Nanobody substitutions against an SRPBCC domain-containing protein

A phenylalanine on a strand, set among acidic loops and a helix, is the most distinctive residue of this site on an SRPBCC domain-containing protein from Actinomycetota. All structures and binding effects here are inferred by computation, not observed.

Target sequence: MAGSTGRNNDIISLRIVTQFPAEAARIFSIIGDGGQWPETLDPRILKRNPNSRVIAALADFSRPEFTIEPNTEGCEVTLLHDLIQNDEDRNEYQKLWSAWFKTINKRVTV

Starting nanobody: QVQLVESGGGLVQAEGSLRLSCLVSGDRFGFYLMGWYRQAPGKQREFVARIDSFGDTKYADSVRGRFTISKDNSKKTLYLQMGSLQPEDTAVYYCRLANIREYWGQGTQVTVSS

Folding the sequences together gives this model.
Amino acid sequence: MAGSTGRNNDIISLRIVTQFPAEAARIFSIIGDGGQWPETLDPRILKRNPNSRVIAALADFSRPEFTIEPNTEGCEVTLLHDLIQNDEDRNEYQKLWSAWFKTINKRVTV
Amino acid sequence: QVQLVESGGGLVQAEGSLRLSCLVSGDRFGFYLMGWYRQAPGKQREFVARIDSFGDTKYADSVRGRFTISKDNSKKTLYLQMGSLQPEDTAVYYCRLANIREYWGQGTQVTVSS
């Protein structure tokens, strides 16, 4: 049975890298505020490093981690969402996060 | 998939009490943000209360101190204990479960007469 051994390939995660044309502080003001996350998630923020990092737990006990790195074009955000329960959930998270990042991008490029 | 069935609504006099139940069928009960919403005729659906998977609760200002949300994982049931009911609490009450996806029940009518 695939995945029954508990090896590293049994860990379900997803990774999204997105460049924003805005300063890290502005992106952090959105991502660091759990009230601005997609409405279904209602995250419990576990760690908040100003302008650089946000770690949260979700209702399904999965763990999104955002890293924000300034660069010459604005900032780059890496989402590593770990401890996802299964592949179907990972695919749904991919859609949800991608849509949210598009919303953020639209907000900060006006 | 996940189905939600509300019960416990009905007609009650002002200052009375009701307990709503939301029985959850399907998968992983403890893995959801759970809440109650209500919709009065001609109004938008509004938030009432929610409990997260860690047990933390939040309430709308209009119900704080009168309503209590709780859950019983073994019975796969979400509850709303409603006290000190007023005519303004008259609405269809919906339970909601959310994480990646959201699920809504069909609603249960609560009518508070003066």

Numbering is sequential along each chain, with no antibody scheme. Substitutions are in the nanobody, and the residues it contacts are the target's. Each variant is built on, and compared with, the best design so far, called the baseline.

The first variant combines p.Leu33Asn in CDR1 with p.Ala98Lys and p.Glu102Tyr in CDR3. Leu33 rests on target Asp42, Ala98 on Thr40, and Glu102 lies near the like-charged Glu39. The set is predicted to make the nanobody bind better, and it becomes the baseline. Asn33 hydrogen-bonds to Asp42, Lys98 adds a salt bridge to it, and Tyr102 hydrogen-bonds to Glu39. Nanobody Arg101 gains a bridge to Glu92, while Arg50 and Arg96 lose theirs and Asn99 loses a backbone hydrogen bond. Better charge matching with the acidic loop probably outweighs these losses.

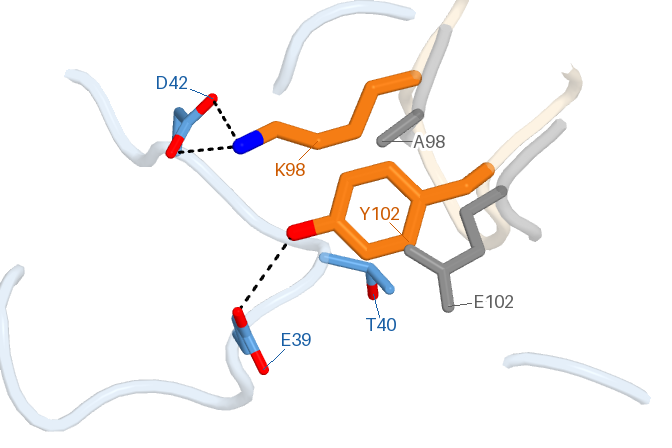
p.Ala98Lys and p.Glu102Tyr, with old side chains gray, new ones orange, and target Glu39, Thr40 and Asp42 blue. In every panel, a dashed line is a polar contact in that particular model; a bond that most other predictions lack is treated as absent in the text.

Next come p.Phe54Asp in CDR2, p.Lys98Gln and p.Ile100Glu. Phe54 lies against target Arg44, Ala57 and Phe61, Lys98 pairs with Asp42, and Ile100 sits on the helix at Asp89, Glu92 and Tyr93. The computed verdict is greatly reduced binding. No reliable pose emerges, plausibly because two hydrophobic contacts become acids facing an already acidic site.

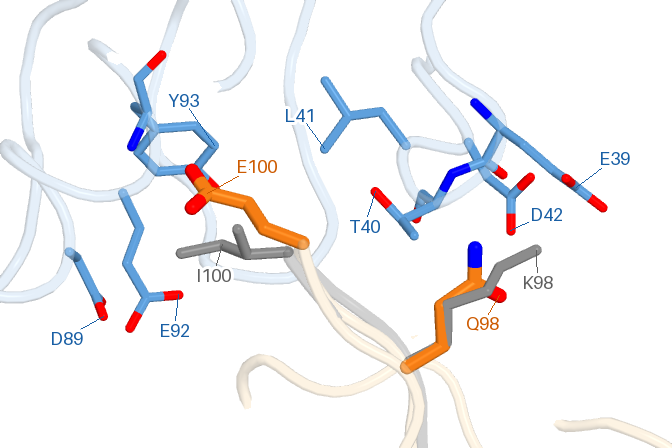
p.Ile100Glu and p.Lys98Gln, overlaid on the earlier pose, near target Asp42, Asp89, Glu92 and Tyr93.

With p.Arg28Met, p.Phe31Tyr and p.Phe54Leu, the positions changed are CDR1's salt bridge to target Asp89, its contact with Asp60, Phe61 and Gln85, and CDR2's ring on Phe61. Against the baseline, this produces much looser predicted binding. The complex cannot be placed with confidence, and losing both a charge pair and a ring may be why.

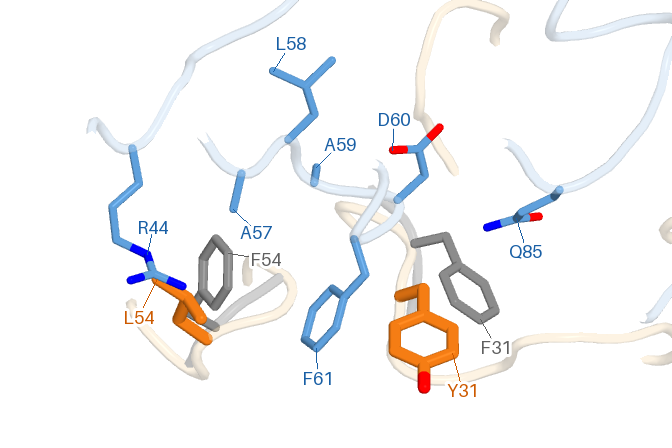
p.Phe31Tyr and p.Phe54Leu near target Arg44, Asp60, Phe61 and Gln85.

The pair p.Phe31Arg and p.Asn33Leu replaces the ring on target Asp60, Phe61 and Gln85 and the hydrogen bond to Asp42. The modelled consequence for complex formation is a large loss. The pose is uncertain, though leucine clearly cannot offer Asp42 a side-chain hydrogen bond.

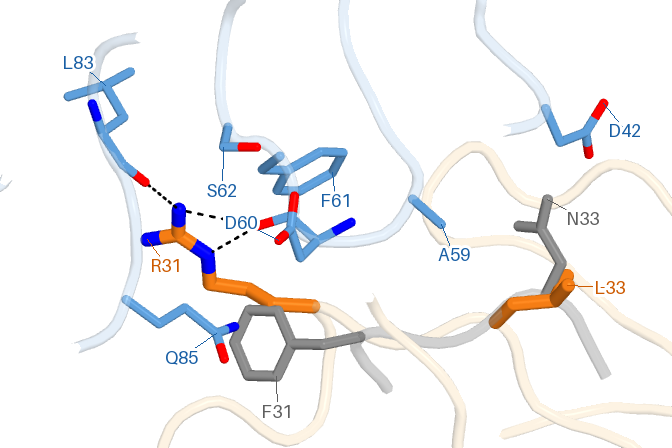
p.Phe31Arg and p.Asn33Leu near target Asp42, Asp60 and Phe61.

In CDR2, p.Ser53Asn and p.Phe54Gly alter neighbors that both touch target Phe61, with Ser53 also hydrogen-bonding to the Ala59 backbone. They are expected to make the nanobody bind far worse. No dependable pose results, perhaps because glycine leaves the strand surface uncovered.

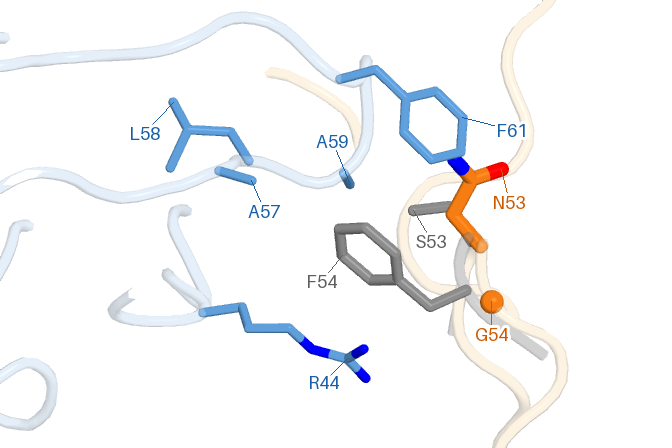
p.Ser53Asn and p.Phe54Gly, overlaid on the earlier pose, near target Arg44, Ala59 and Phe61.

Another variant joins p.Phe31Arg to p.Ser53Ala, changing two residues that lean on target Phe61. The predicted verdict is reduced binding. Arg31 keeps the ring's partners and hydrogen-bonds to the Asp60 backbone. Ala53 loses the Phe61 contact and the bond to Ala59, and nanobody Asn33 lets go of Asp42. Those losses seem to outweigh the gains, which include a restored bridge from Arg50 to Asp42.

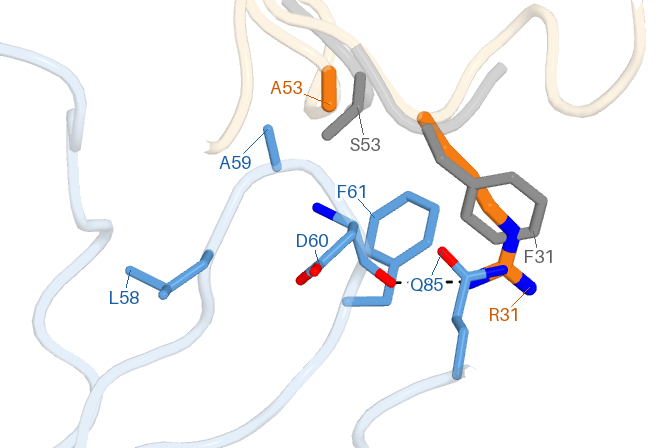
p.Phe31Arg and p.Ser53Ala near target Ala59, Asp60 and Phe61.

The substitutions p.Phe31Leu and p.Tyr102Ala remove two rings, one on target Asp60, Phe61 and Gln85, the other on Glu39 and Thr40. Compared with the baseline, they produce tighter predicted binding, and both are carried forward. Leu31 keeps all three partners, while Ala102 only grazes Thr40. Nanobody Asn33 now reaches the Asp42 backbone and Ala59, and Arg50 regains its bridge to Asp42. Smaller side chains may let the loops settle better, but neither substitution can be credited alone.

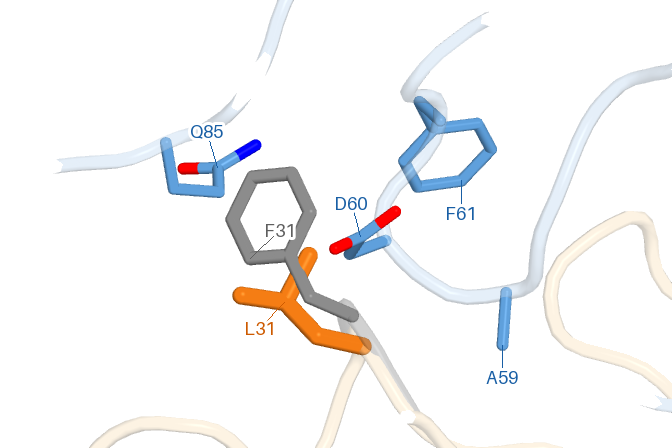
p.Phe31Leu near target Asp60, Phe61 and Gln85.

On this baseline, p.Leu31Ile and p.Phe54Leu change two hydrophobic residues that meet target Phe61. The computed effect on the complex is a large loss. With no trustworthy pose to inspect, the chemistry suggests that shape matters as well as hydrophobicity.

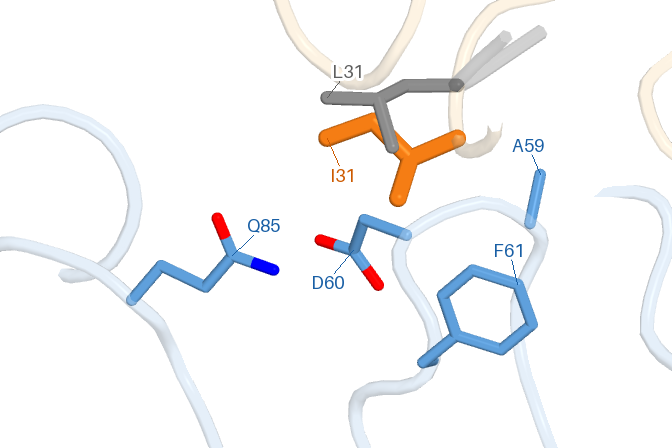
p.Leu31Ile near target Asp60, Phe61 and Gln85.

Within CDR1, p.Arg28Pro, p.Leu31Val and p.Tyr32Val replace the bridge to target Asp89, the contact with Phe61 and a glancing touch on Ala59. The nanobody is predicted to bind far worse. Its placement is unresolved, and proline with two β-branched residues could well reshape the loop.

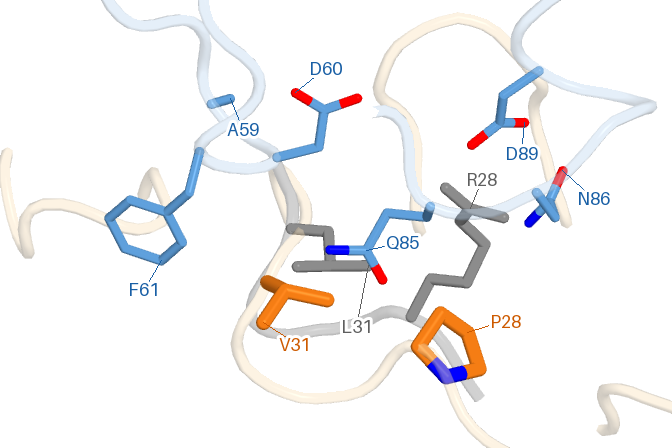
p.Leu31Val and p.Arg28Pro near target Phe61, Gln85 and Asp89.

The next set is p.Phe54Trp, p.Asn99Thr and p.Ile100Leu. Phe54 covers the target's strand surface, Asn99 and Ile100 both bond to Thr40 through backbone, and Ile100 also meets the helix. The modelled verdict is sharply reduced binding. No firm pose appears; tryptophan may be too bulky, or threonine may disturb CDR3.

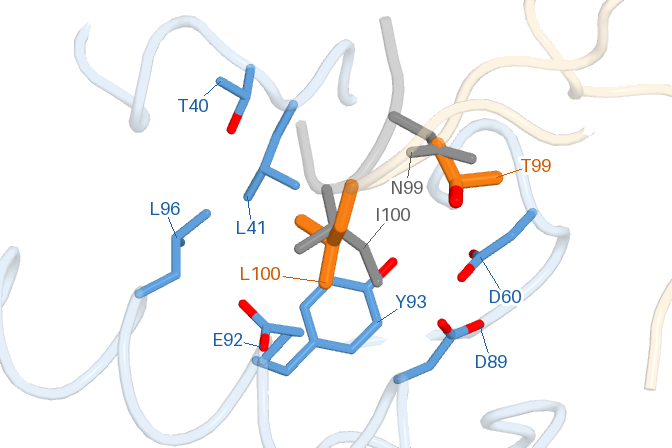
p.Ile100Leu and p.Asn99Thr near target Thr40, Glu92 and Tyr93.

Then p.Arg28Tyr, p.Lys98Glu and p.Asn99Tyr replace residues bonded to target Asp89, Glu39 (the lysine's partner in this baseline) and Thr40, respectively. Predicted binding is much looser than the baseline's. The pose is indeterminate, but two salt bridges become impossible and Glu98 would likely repel the acidic loop.

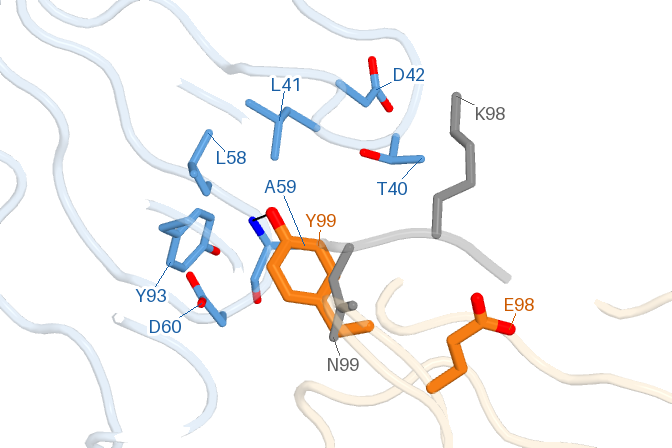
p.Asn99Tyr and p.Lys98Glu near target Thr40, Asp42 and Asp60.

The combination p.Leu31Tyr, p.Arg50Asn and p.Asn99Val touches all three CDRs, at contacts with target Phe61, Asp42 and Thr40. The expected consequence is a large loss of binding. No convincing pose is found, and giving up the positive charge beside Asp42 is one possible cause.

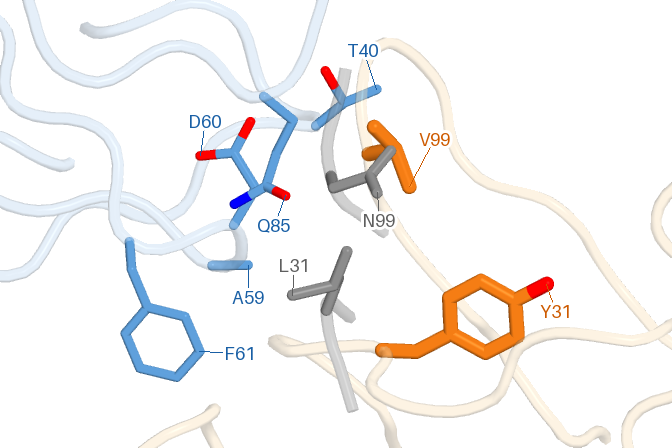
p.Leu31Tyr and p.Asn99Val, overlaid on the earlier pose, near target Thr40, Asp60 and Phe61.

With p.Asp56Ser, p.Lys98Gly and p.Asn99Val, the old residues bridge to target Arg44, bridge to Glu39 and bond to Thr40. These are computed to make the nanobody bind far worse. The docking is unreliable, possibly because two charge pairs go and glycine loosens CDR3.

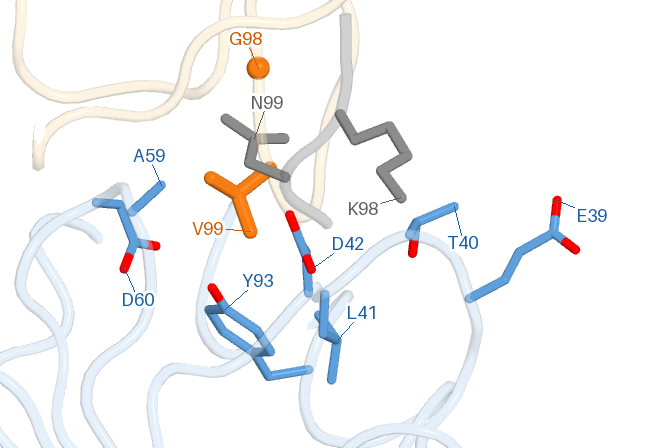
p.Asn99Val and p.Lys98Gly near target Glu39, Thr40 and Asp42.

Next, p.Asp56Ser accompanies p.Arg96Lys and p.Ile100Leu, at the bridges to target Arg44 and Glu39 and the helix contact. The verdict is reduced predicted binding. Lys96 and Leu100 keep their predecessors' contacts, whereas Ser56 hardly reaches Arg44, so that missing bridge is the likeliest cost. Because a pose survives here, p.Asp56Ser and p.Ile100Leu probably do not explain the earlier large losses by themselves.

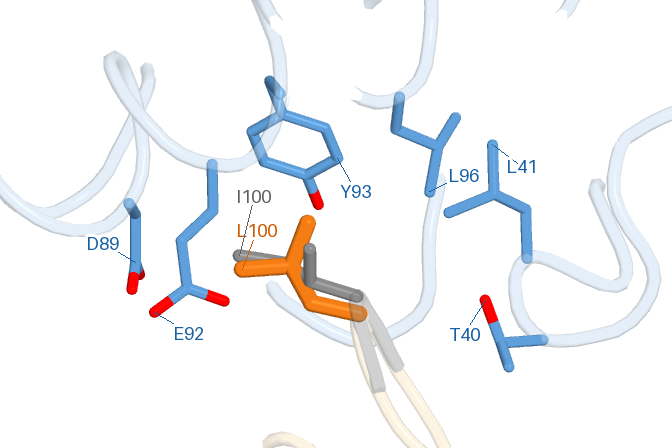
p.Ile100Leu near target Asp89, Glu92 and Tyr93.

The trio p.Phe54Ser, p.Asn99Ala and p.Ile100Val shrinks residues at the target's strand surface, Thr40 and helix. Relative to the baseline, it produces far looser modelled binding. No clear pose remains, consistent with too little packing on both sides of the site.

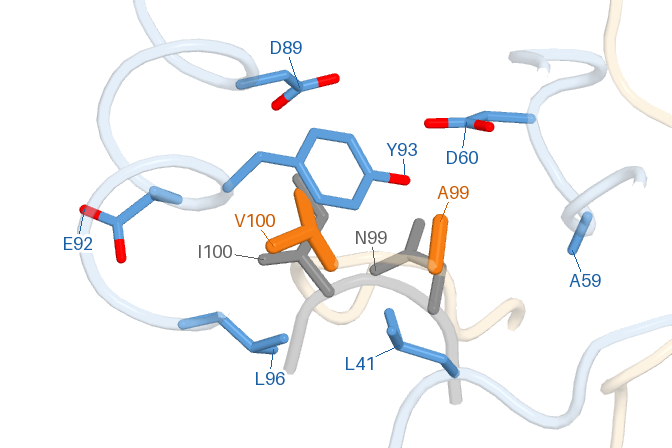
p.Ile100Val and p.Asn99Ala near target Leu41, Glu92 and Tyr93.

The pair p.Asn33Gly and p.Phe54Tyr changes the contact with target Asp42 and Ala59 and the ring on Arg44, Ala57 and Phe61. The predicted result for the complex is a large loss. Without a credible pose, the missing amide and the added hydroxyl are both suspects.

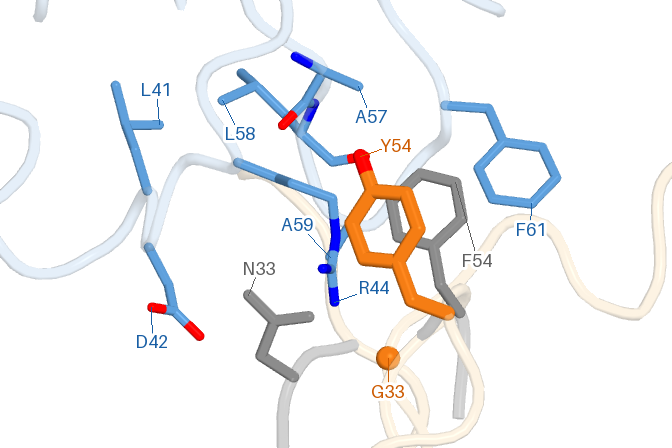
p.Phe54Tyr and p.Asn33Gly near target Asp42, Arg44 and Phe61.

Together, p.Leu31Arg, p.Lys98Gly and p.Asn99Leu replace partners of target Phe61, Glu39 and Thr40. The nanobody is expected to bind far worse, and no pose is well supported. An earlier variant holds a pose with Arg31, which points toward the CDR3 substitutions.

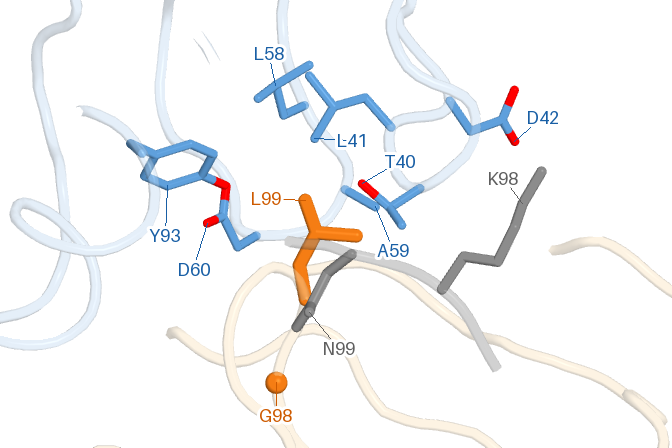
p.Asn99Leu and p.Lys98Gly near target Thr40, Asp42 and Asp60.

The set p.Arg28Lys, p.Phe54Thr and p.Asn99Ser alters the bridge to target Asp89, the strand contact and a bond to Thr40. The computed verdict is greatly reduced binding, with the pose in doubt. Lysine preserves the charge, so the other two substitutions seem likelier causes.

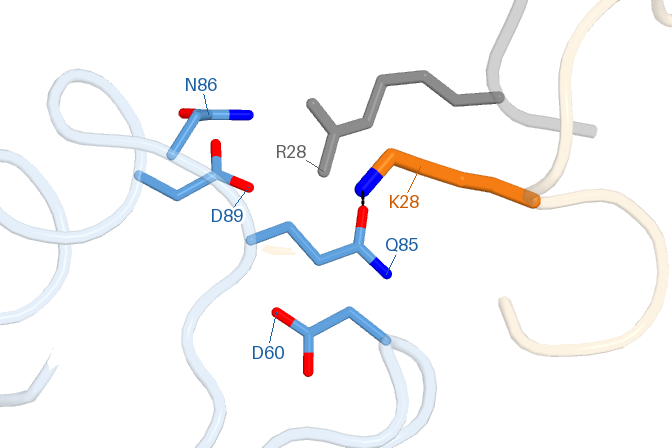
p.Arg28Lys near target Gln85, Asn86 and Asp89.

The best design overall carries p.Phe31Leu, p.Leu33Asn, p.Ala98Lys and p.Glu102Ala relative to the start. It is predicted to bind far better than the starting nanobody, with moderate confidence in the modelled interface.

Final nanobody: QVQLVESGGGLVQAEGSLRLSCLVSGDRFGLYNMGWYRQAPGKQREFVARIDSFGDTKYADSVRGRFTISKDNSKKTLYLQMGSLQPEDTAVYYCRLKNIRAYWGQGTQVTVSS

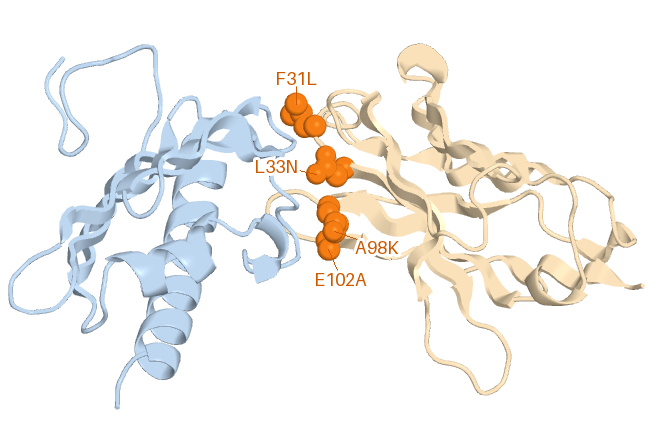
The final complex, with the target pale blue, the nanobody pale orange and side chains that differ from the start as orange spheres.

Against this target, the predictions favor positive charge facing the acids: nanobody Arg96 and Lys98 at Glu39, Arg50 at Asp42, Arg28 at Asp89 and Arg101 at Glu92. Target Arg44 takes the reverse, from Asp52 and Asp56. Around target Phe61, they favor the nanobody's Leu31 and Phe54 for packing, with small polar Asn33 and Ser53 bonding to target backbone. In CDR3, Asn99 and Ile100 hold Thr40 through backbone bonds, Ile100 supplies a hydrophobic side chain to the helix, and alanine suffices at 102.

The predictions argue against acids at nanobody positions 98, 100 and 102, and against giving up salt bridges. Every variant replacing Phe54 or Asn99 is predicted to bind far worse, so both look worth keeping, although neither is ever changed alone and Asn99's backbone contact does not explain why its side chain would matter.